# Editing a nanobody against a Burkholderiaceae lysozyme

Target, lysozyme from Burkholderiaceae: MIISLSEIETRFNRDIWLPLYQFEYDALVSVAFNCGAFRGSNALIAQINSGEHGKMFDFLLSYRIGNNAKLKRRRFQEARLFETGIYDATH

Starting nanobody, numbered sequentially along the chain: QVQLQESGGGLVQAGGSLRLSCAASGIIDNFEFMAWYRQTPGKQRERIAIIFKDGETRYVDSVKGRFTISRDDAKNTMYLQMNSLIPEDTAVYYCNLLLDRSGSWERFWGRGTQVTVSS

Folding the sequences together gives this model.
Amino acid sequence: MIISLSEIETRFNRDIWLPLYQFEYDALVSVAFNCGAFRGSNALIAQINSGEHGKMFDFLLSYRIGNNAKLKRRRFQEARLFETGIYDATH
Amino acid sequence: QVQLQESGGGLVQAGGSLRLSCAASGIIDNFEFMAWYRQTPGKQRERIAIIFKDGETRYVDSVKGRFTISRDDAKNTMYLQMNSLIPEDTAVYYCNLLLDRSGSWERFWGRGTQVTVSS
Repeated sequence: MIISLSEIETRFNRDIWLPLYQFEYDALVSVAFNCGAFRGSNALIAQINSGEHGKMFDFLLSYRIGNNAKLKRRRFQEARLFETGIYDATH
Repeated sequence: QVQLQESGGGLVQAGGSLRLSCAASGIIDNFEFMAWYRQTPGKQRERIAIIFKDGETRYVDSVKGRFTISRDDAKNTMYLQMNSLIPEDTAVYYCNLLLDRSGSWERFWGRGTQVTVSS
């Protein structure tokens, strides 16, 4: 099932109950949109809601990348955005 | 094969300083970051400082302003300058390196170095 950005954002606004900086939120939305699977977002939401903010970088780094080099690079950029607030334009 | 070797750990009194080193051997041209983790018994490893290939750094709040990560590219060595140490900094400190592999990431870990801060 293809999921829209607005569906993802509606879900995140409803189901994420810990405060996030905008850049952290943007990183999570980018991951969820790229994955395209509504159920795949359950694990993402559960991880952020666990309260272990400092583990999110390592979680995102390998999240749903399979053996795809483009996804691997994208996850790194998304994880770095979450960690640092730096929007990397060199995807 | 990449290997990481930490050094510089030891016993220090509260308020003191230590400088940890992590020397990387092998080919690391395609690394993305190096980082320092620490671990106390019964707890998971915690990343406390990270330095990216482009020199950007980040720290967890508990060490900001006290710890500084840096890198000497010519020596393939990363450092952690630890100032104003407190007993809560007592842990085994590990260096970590992430290499870009086709289709995957590869992580390398050092063996760790003990830092003990006495009150």

All structures here are computed, and each edit's effect on binding is likewise a prediction rather than a measurement.

## Trial 1

With D54N/R58K/R101E, computed binding goes down sharply from the starting design, our first incumbent. In that design, CDR2's D54 forms a salt bridge with target R80, while its R58 hydrogen-bonds to the backbone of target T84. CDR3's R101 bonds through its backbone to target K72. The variant has no reliable pose, but neutralizing D54 plausibly contributes, since asparagine cannot form a salt bridge.

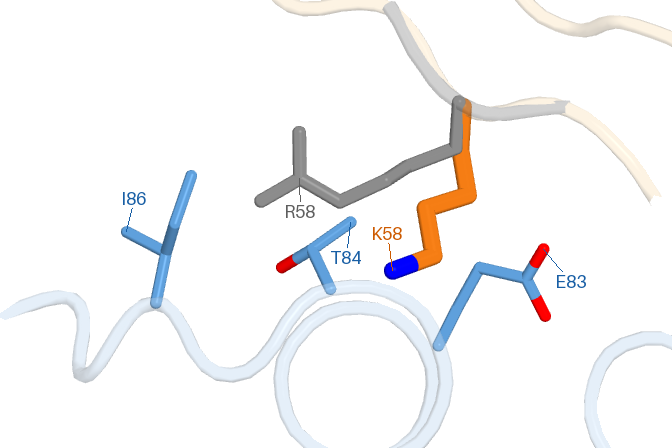
R58K near target E83, T84 and I86, overlaid on the incumbent's pose, with the old side chain gray, the new one orange and target residues blue. Only one of the repeated predictions is pictured each time, with dashes for its possible hydrogen bonds; the description keeps to bonds found in a majority of the models.

## Trial 2

I50V alone makes the modelled interaction weaker. The CDR2 isoleucine rests against target F57. Valine is one carbon shorter and may fill that hydrophobic space less well, though its placement is uncertain.

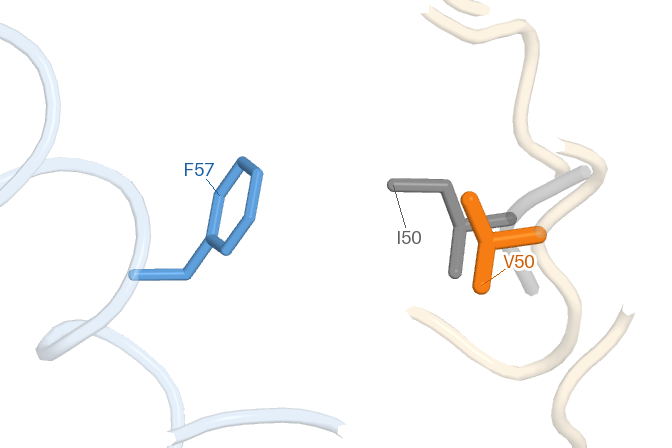
I50V beside target F57.

## Trial 3

I50V/F52G/G103R is predicted to destabilize the complex greatly. Binder F52 lies against target F57, F76, R80 and T84, whereas G103 in CDR3 only grazes the target. No dependable pose emerges. Removing the ring probably leaves a gap, compounding the already unfavorable I50V.

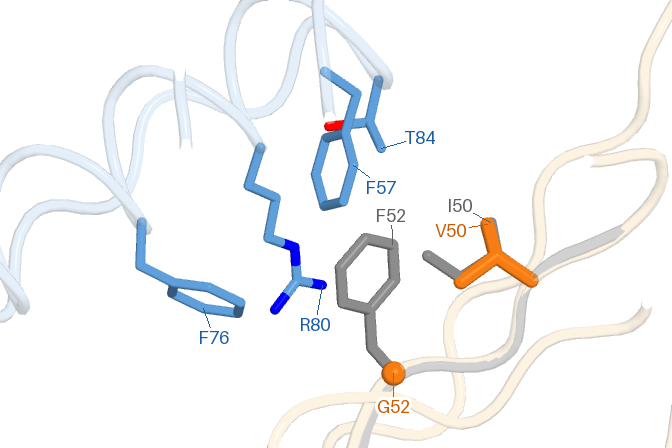
F52G and I50V overlaid on the incumbent's pose, with target F57, F76, R80 and T84.

## Trial 4

For L98I/W105S/R107K, predicted affinity decreases steeply. In the incumbent's CDR3, L98 meets target L61, W105 covers target L61, K72 and F76, and R107 pairs with target D58. Serine offers little hydrophobic surface and lysine has less reach than arginine, but the variant's geometry is too uncertain to single out either.

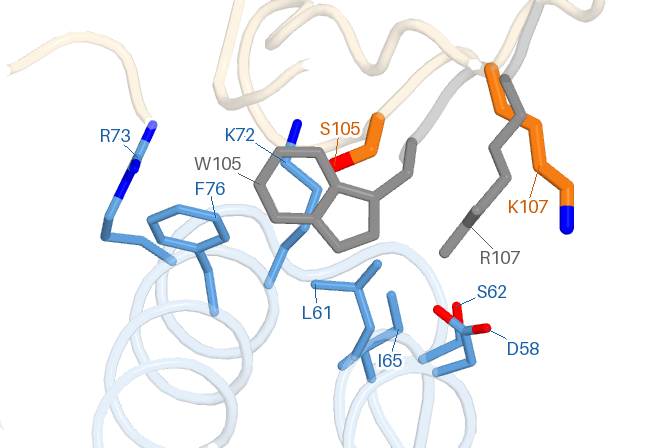
W105S and R107K overlaid on the incumbent's pose, among target D58, L61, K72, R73 and F76.

## Trial 5

F52L/D100R/W105Y is expected to hurt badly. Binder D100 forms salt bridges with target K72 and R73, so arginine would put a positive charge beside a positive patch. Repulsion is a reasonable guess, although two aromatic side chains also shrink and the variant cannot be placed with confidence.

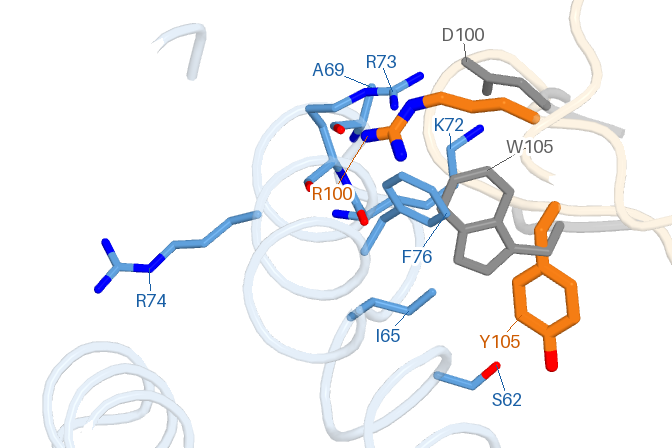
W105Y and D100R overlaid on the incumbent's pose, near target A69, K72, R73 and F76.

## Trial 6

G103P leaves computed binding about level. Where glycine hardly reached the target, proline nestles against its N67 and A69, but binder R101 loses its backbone hydrogen bond to target K72. Gain and loss may cancel, and the incumbent stays.

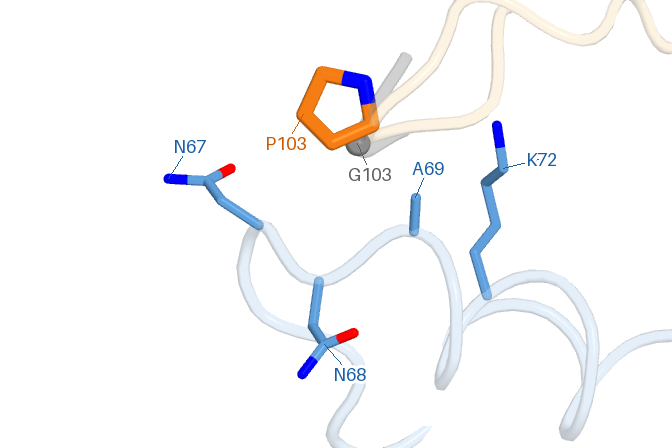
G103P beside target N67, N68, A69 and K72.

## Trial 7

After F52Y/G103Y/S104R, the modelled interaction gets much weaker. Tyrosine adds a hydroxyl to the well-surrounded ring at binder position 52. S104, whose backbone bonds to target K72, becomes a cation next to that lysine. Crowding or repulsion could be responsible, but there is no trustworthy pose to check.

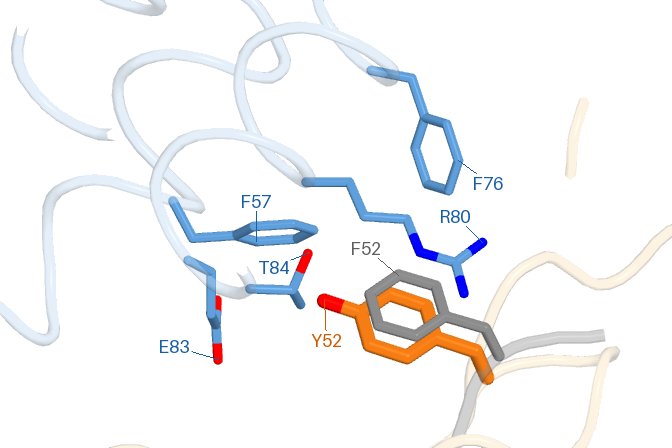
F52Y among target F57, F76, R80, E83 and T84.

## Trial 8

F52W/D100W/R101D brings a large decrease in predicted affinity. The binder loses the acid that pairs with target K72 and R73, and an aspartate one position along evidently does not rescue the set. Tryptophan may also be too bulky against target F57 and F76. The new contacts remain unresolved.

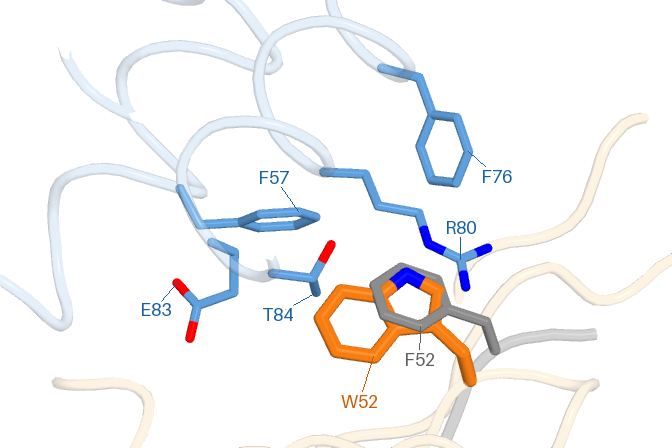
F52W among target F57, F76, R80, E83 and T84.

## Trial 9

Computed binding goes down with R58K/L98V/S104V. Lysine may not reproduce arginine's hydrogen bond to the backbone of target T84, and valine at binder position 98 has less reach toward target L61. With no settled pose, neither explanation can be confirmed.

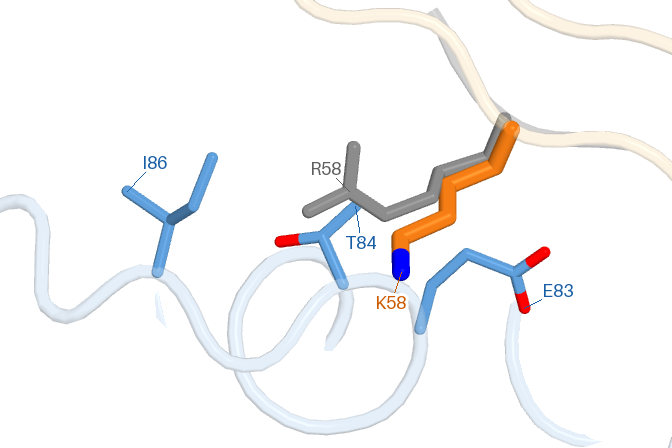
R58K near target E83, T84 and I86.

## Trial 10

F52M/R101K/S102N is predicted to destabilize the complex. Binder R101 bonds to target K72 through its backbone, which lysine retains, and S102 only brushes that residue. This points tentatively to the swap of a flat ring for flexible methionine, though the variant's pose is unreliable.

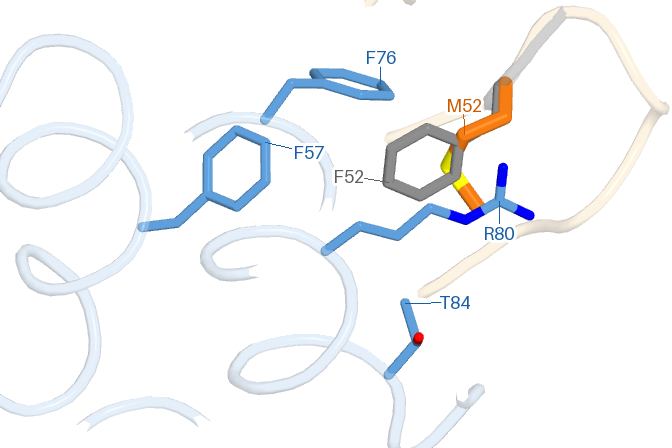
F52M overlaid on the incumbent's pose, with target F57, F76, R80 and T84.

## Trial 11

With R58T/G103D/W105L, predicted affinity increases greatly, and this becomes the incumbent. Binder T58 hydrogen-bonds to target E83, replacing arginine's contacts with T84. L105 lies along target K72 and R73, giving up tryptophan's contacts with L61 and F76. D103 only skims target A69 and R73, though its charge may suit this basic region.

The wider interface shifts too. Binder L98 moves from target L61 to F76, and binder S102 gains a backbone bond to target R73. Binder E32 and R47 lose their salt bridges to target R73 and D58, respectively. The smaller leucine may let CDR3 settle differently, but no single edit can take the credit.

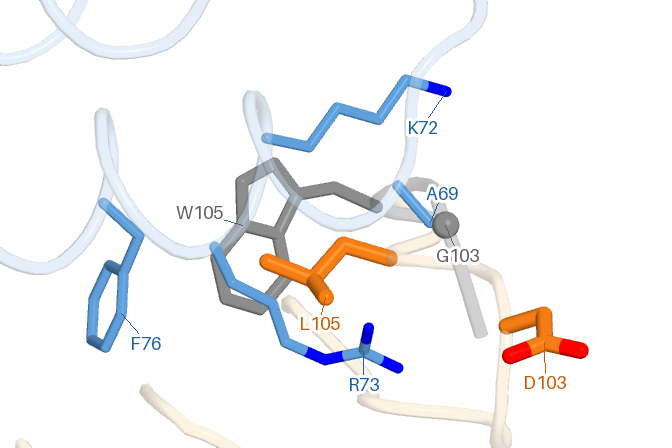
W105L and G103D near target A69, K72, R73 and F76, with the old binder overlaid on the new pose.

## Trial 12

I50Y/L98F/S104H sends computed binding far below the new incumbent's. Binder I50 and L98 sit against target F57 and F76, respectively, while S104 is now peripheral. Rings may be too large for those aliphatic sites, although the variant yields no firm pose.

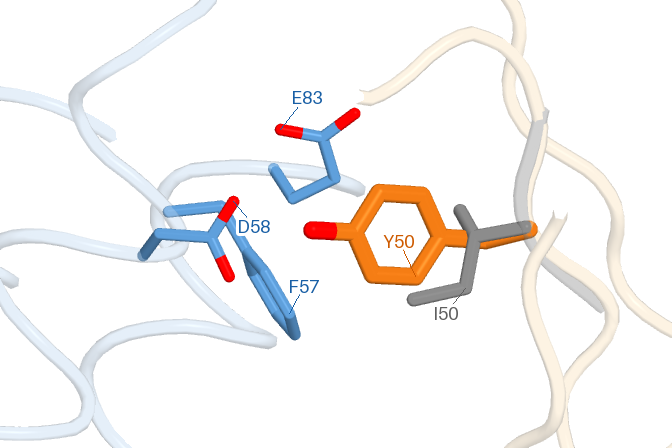
I50Y overlaid on the incumbent's pose, near target F57, D58 and E83.

## Trial 13

F33Y/D100F/R107K is expected to hurt considerably. CDR1's F33 sits among target F57, L61 and F76, a hydrophobic setting that may not welcome a hydroxyl. D100F removes the salt bridge to target R73, and R107K alters the partner of target D58. Without a credible pose, these costs cannot be separated.

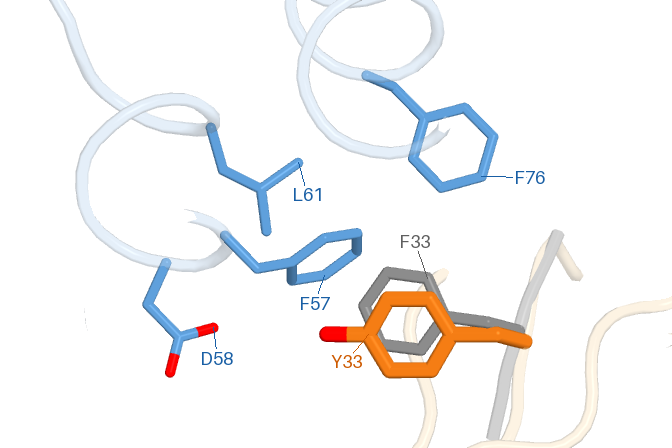
F33Y among target F57, D58, L61 and F76.

## Trial 14

D100E makes the modelled interaction stronger and is carried forward. Glutamate keeps the salt bridge to target R73, and its extra methylene may give the loop room to adjust. Binder E32 regains its bridge to that arginine, while binder S104 hydrogen-bonds to target K72 and binder L105 reaches target F76. In exchange, the binder's R47 leaves target F57 and its S102 loses the bond to target R73.

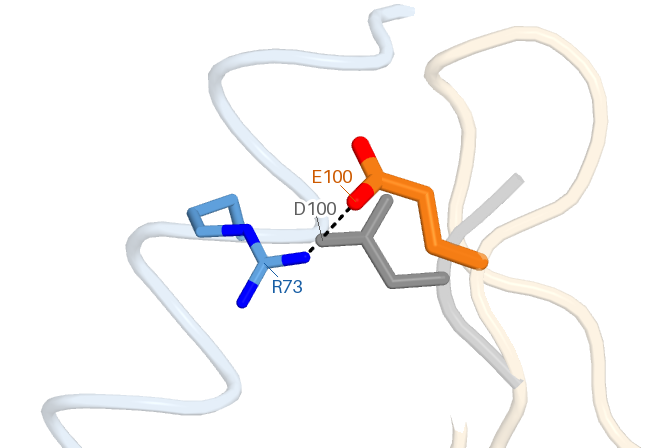
D100E beside target R73.

## Trial 15

E32Y/E56V/T58R is predicted to stabilize the complex, giving a new incumbent. In CDR1, Y32 gives up the salt bridge to target R73 but lies against target F76 and H91. Binder V56 loses touch with target T84 and keeps I86, a natural partner for a nonpolar side chain. The restored R58 again bonds to the backbone of target T84, and binder L105 trades target F76 for a backbone bond to K72. Better nonpolar packing may explain the gain, but the edits are not tested separately.

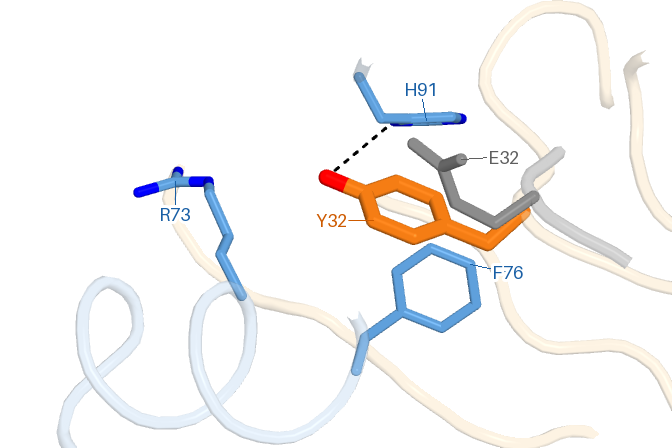
E32Y near target R73, F76 and H91.

## Trial 16

L98P lowers predicted affinity drastically, so the incumbent stays. Leucine lay against target F76, whereas proline makes no lasting contact. Binder L105 also shifts toward target L61, losing its backbone bond to K72 and its packing against R73. Proline's constrained backbone probably disturbs CDR3 on top of removing a hydrophobic contact.

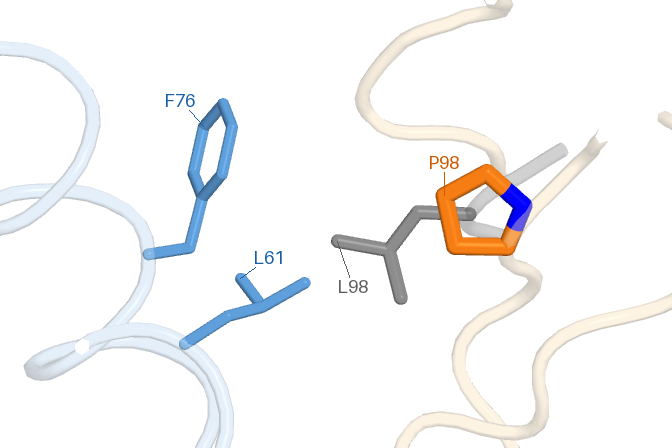
L98P near target L61 and F76.

## Trial 17

Under F31H/I50F/R58H, the modelled interaction gets far weaker. Binder F31 is only at the fringe, near target H91. Phenylalanine at position 50 may crowd target F57, and histidine may fall short of the backbone of target T84. Both are inferences, since the variant's placement is doubtful.

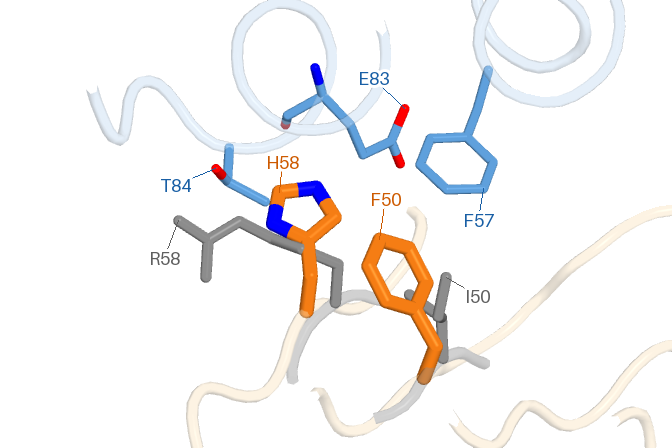
R58H and I50F near target F57, E83 and T84.

## The best design and what the target wants

The best design comes from trial 15. It carries E32Y/E56V/D100E/G103D/W105L, with position 58 back to arginine. Its modelled interface is confident, and its computed binding is far above the start.

Final sequence: QVQLQESGGGLVQAGGSLRLSCAASGIIDNFYFMAWYRQTPGKQRERIAIIFKDGVTRYVDSVKGRFTISRDDAKNTMYLQMNSLIPEDTAVYYCNLLLERSDSLERFWGRGTQVTVSS

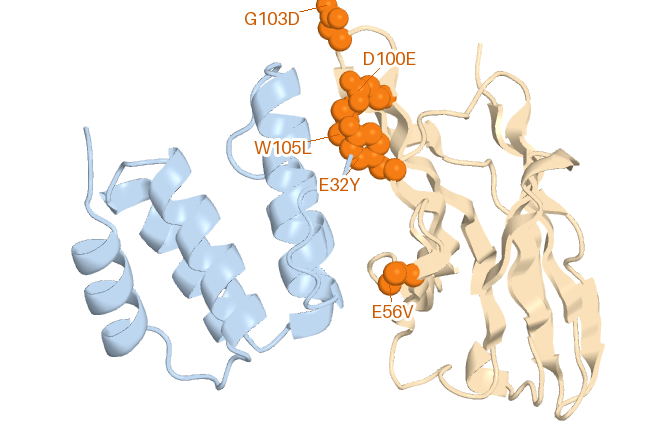
The final complex, with the target pale blue, the binder pale orange and side chains that differ from the start as orange spheres.

The predictions favor closely fitted hydrophobic side chains over target F57, L61 and F76, supplied by binder F33, I50, F52 and L98. The single edits I50V and L98P are both expected to hurt. Every replacement of F52 also loses, though always alongside other edits. At the edges, the favored design puts tyrosine at 32 against target F76 and H91, and valine at 56 against target I86.

Around that core, the predictions favor complementary charges. Target R73 takes an acid at binder position 100, preferably glutamate, and target R80 takes binder D54. Target D58 pairs with binder R107, and target E83 with framework R47. Framework Y37 and Q44 add hydrogen bonds to target D58 and K55, respectively.

There is more freedom at binder positions 58 and 103: arginine and threonine both appear at 58 in improved designs, and 103 accommodates proline or aspartate. Leucine at 105 fits along target K72 and R73, although its benefit is never isolated. The changes to avoid, on these predictions, are resizing the core side chains, putting proline at 98, removing the acids at 54 or 100, and adding positive charge near target K72 and R73. Most of those warnings rest on combined edits and are correspondingly tentative.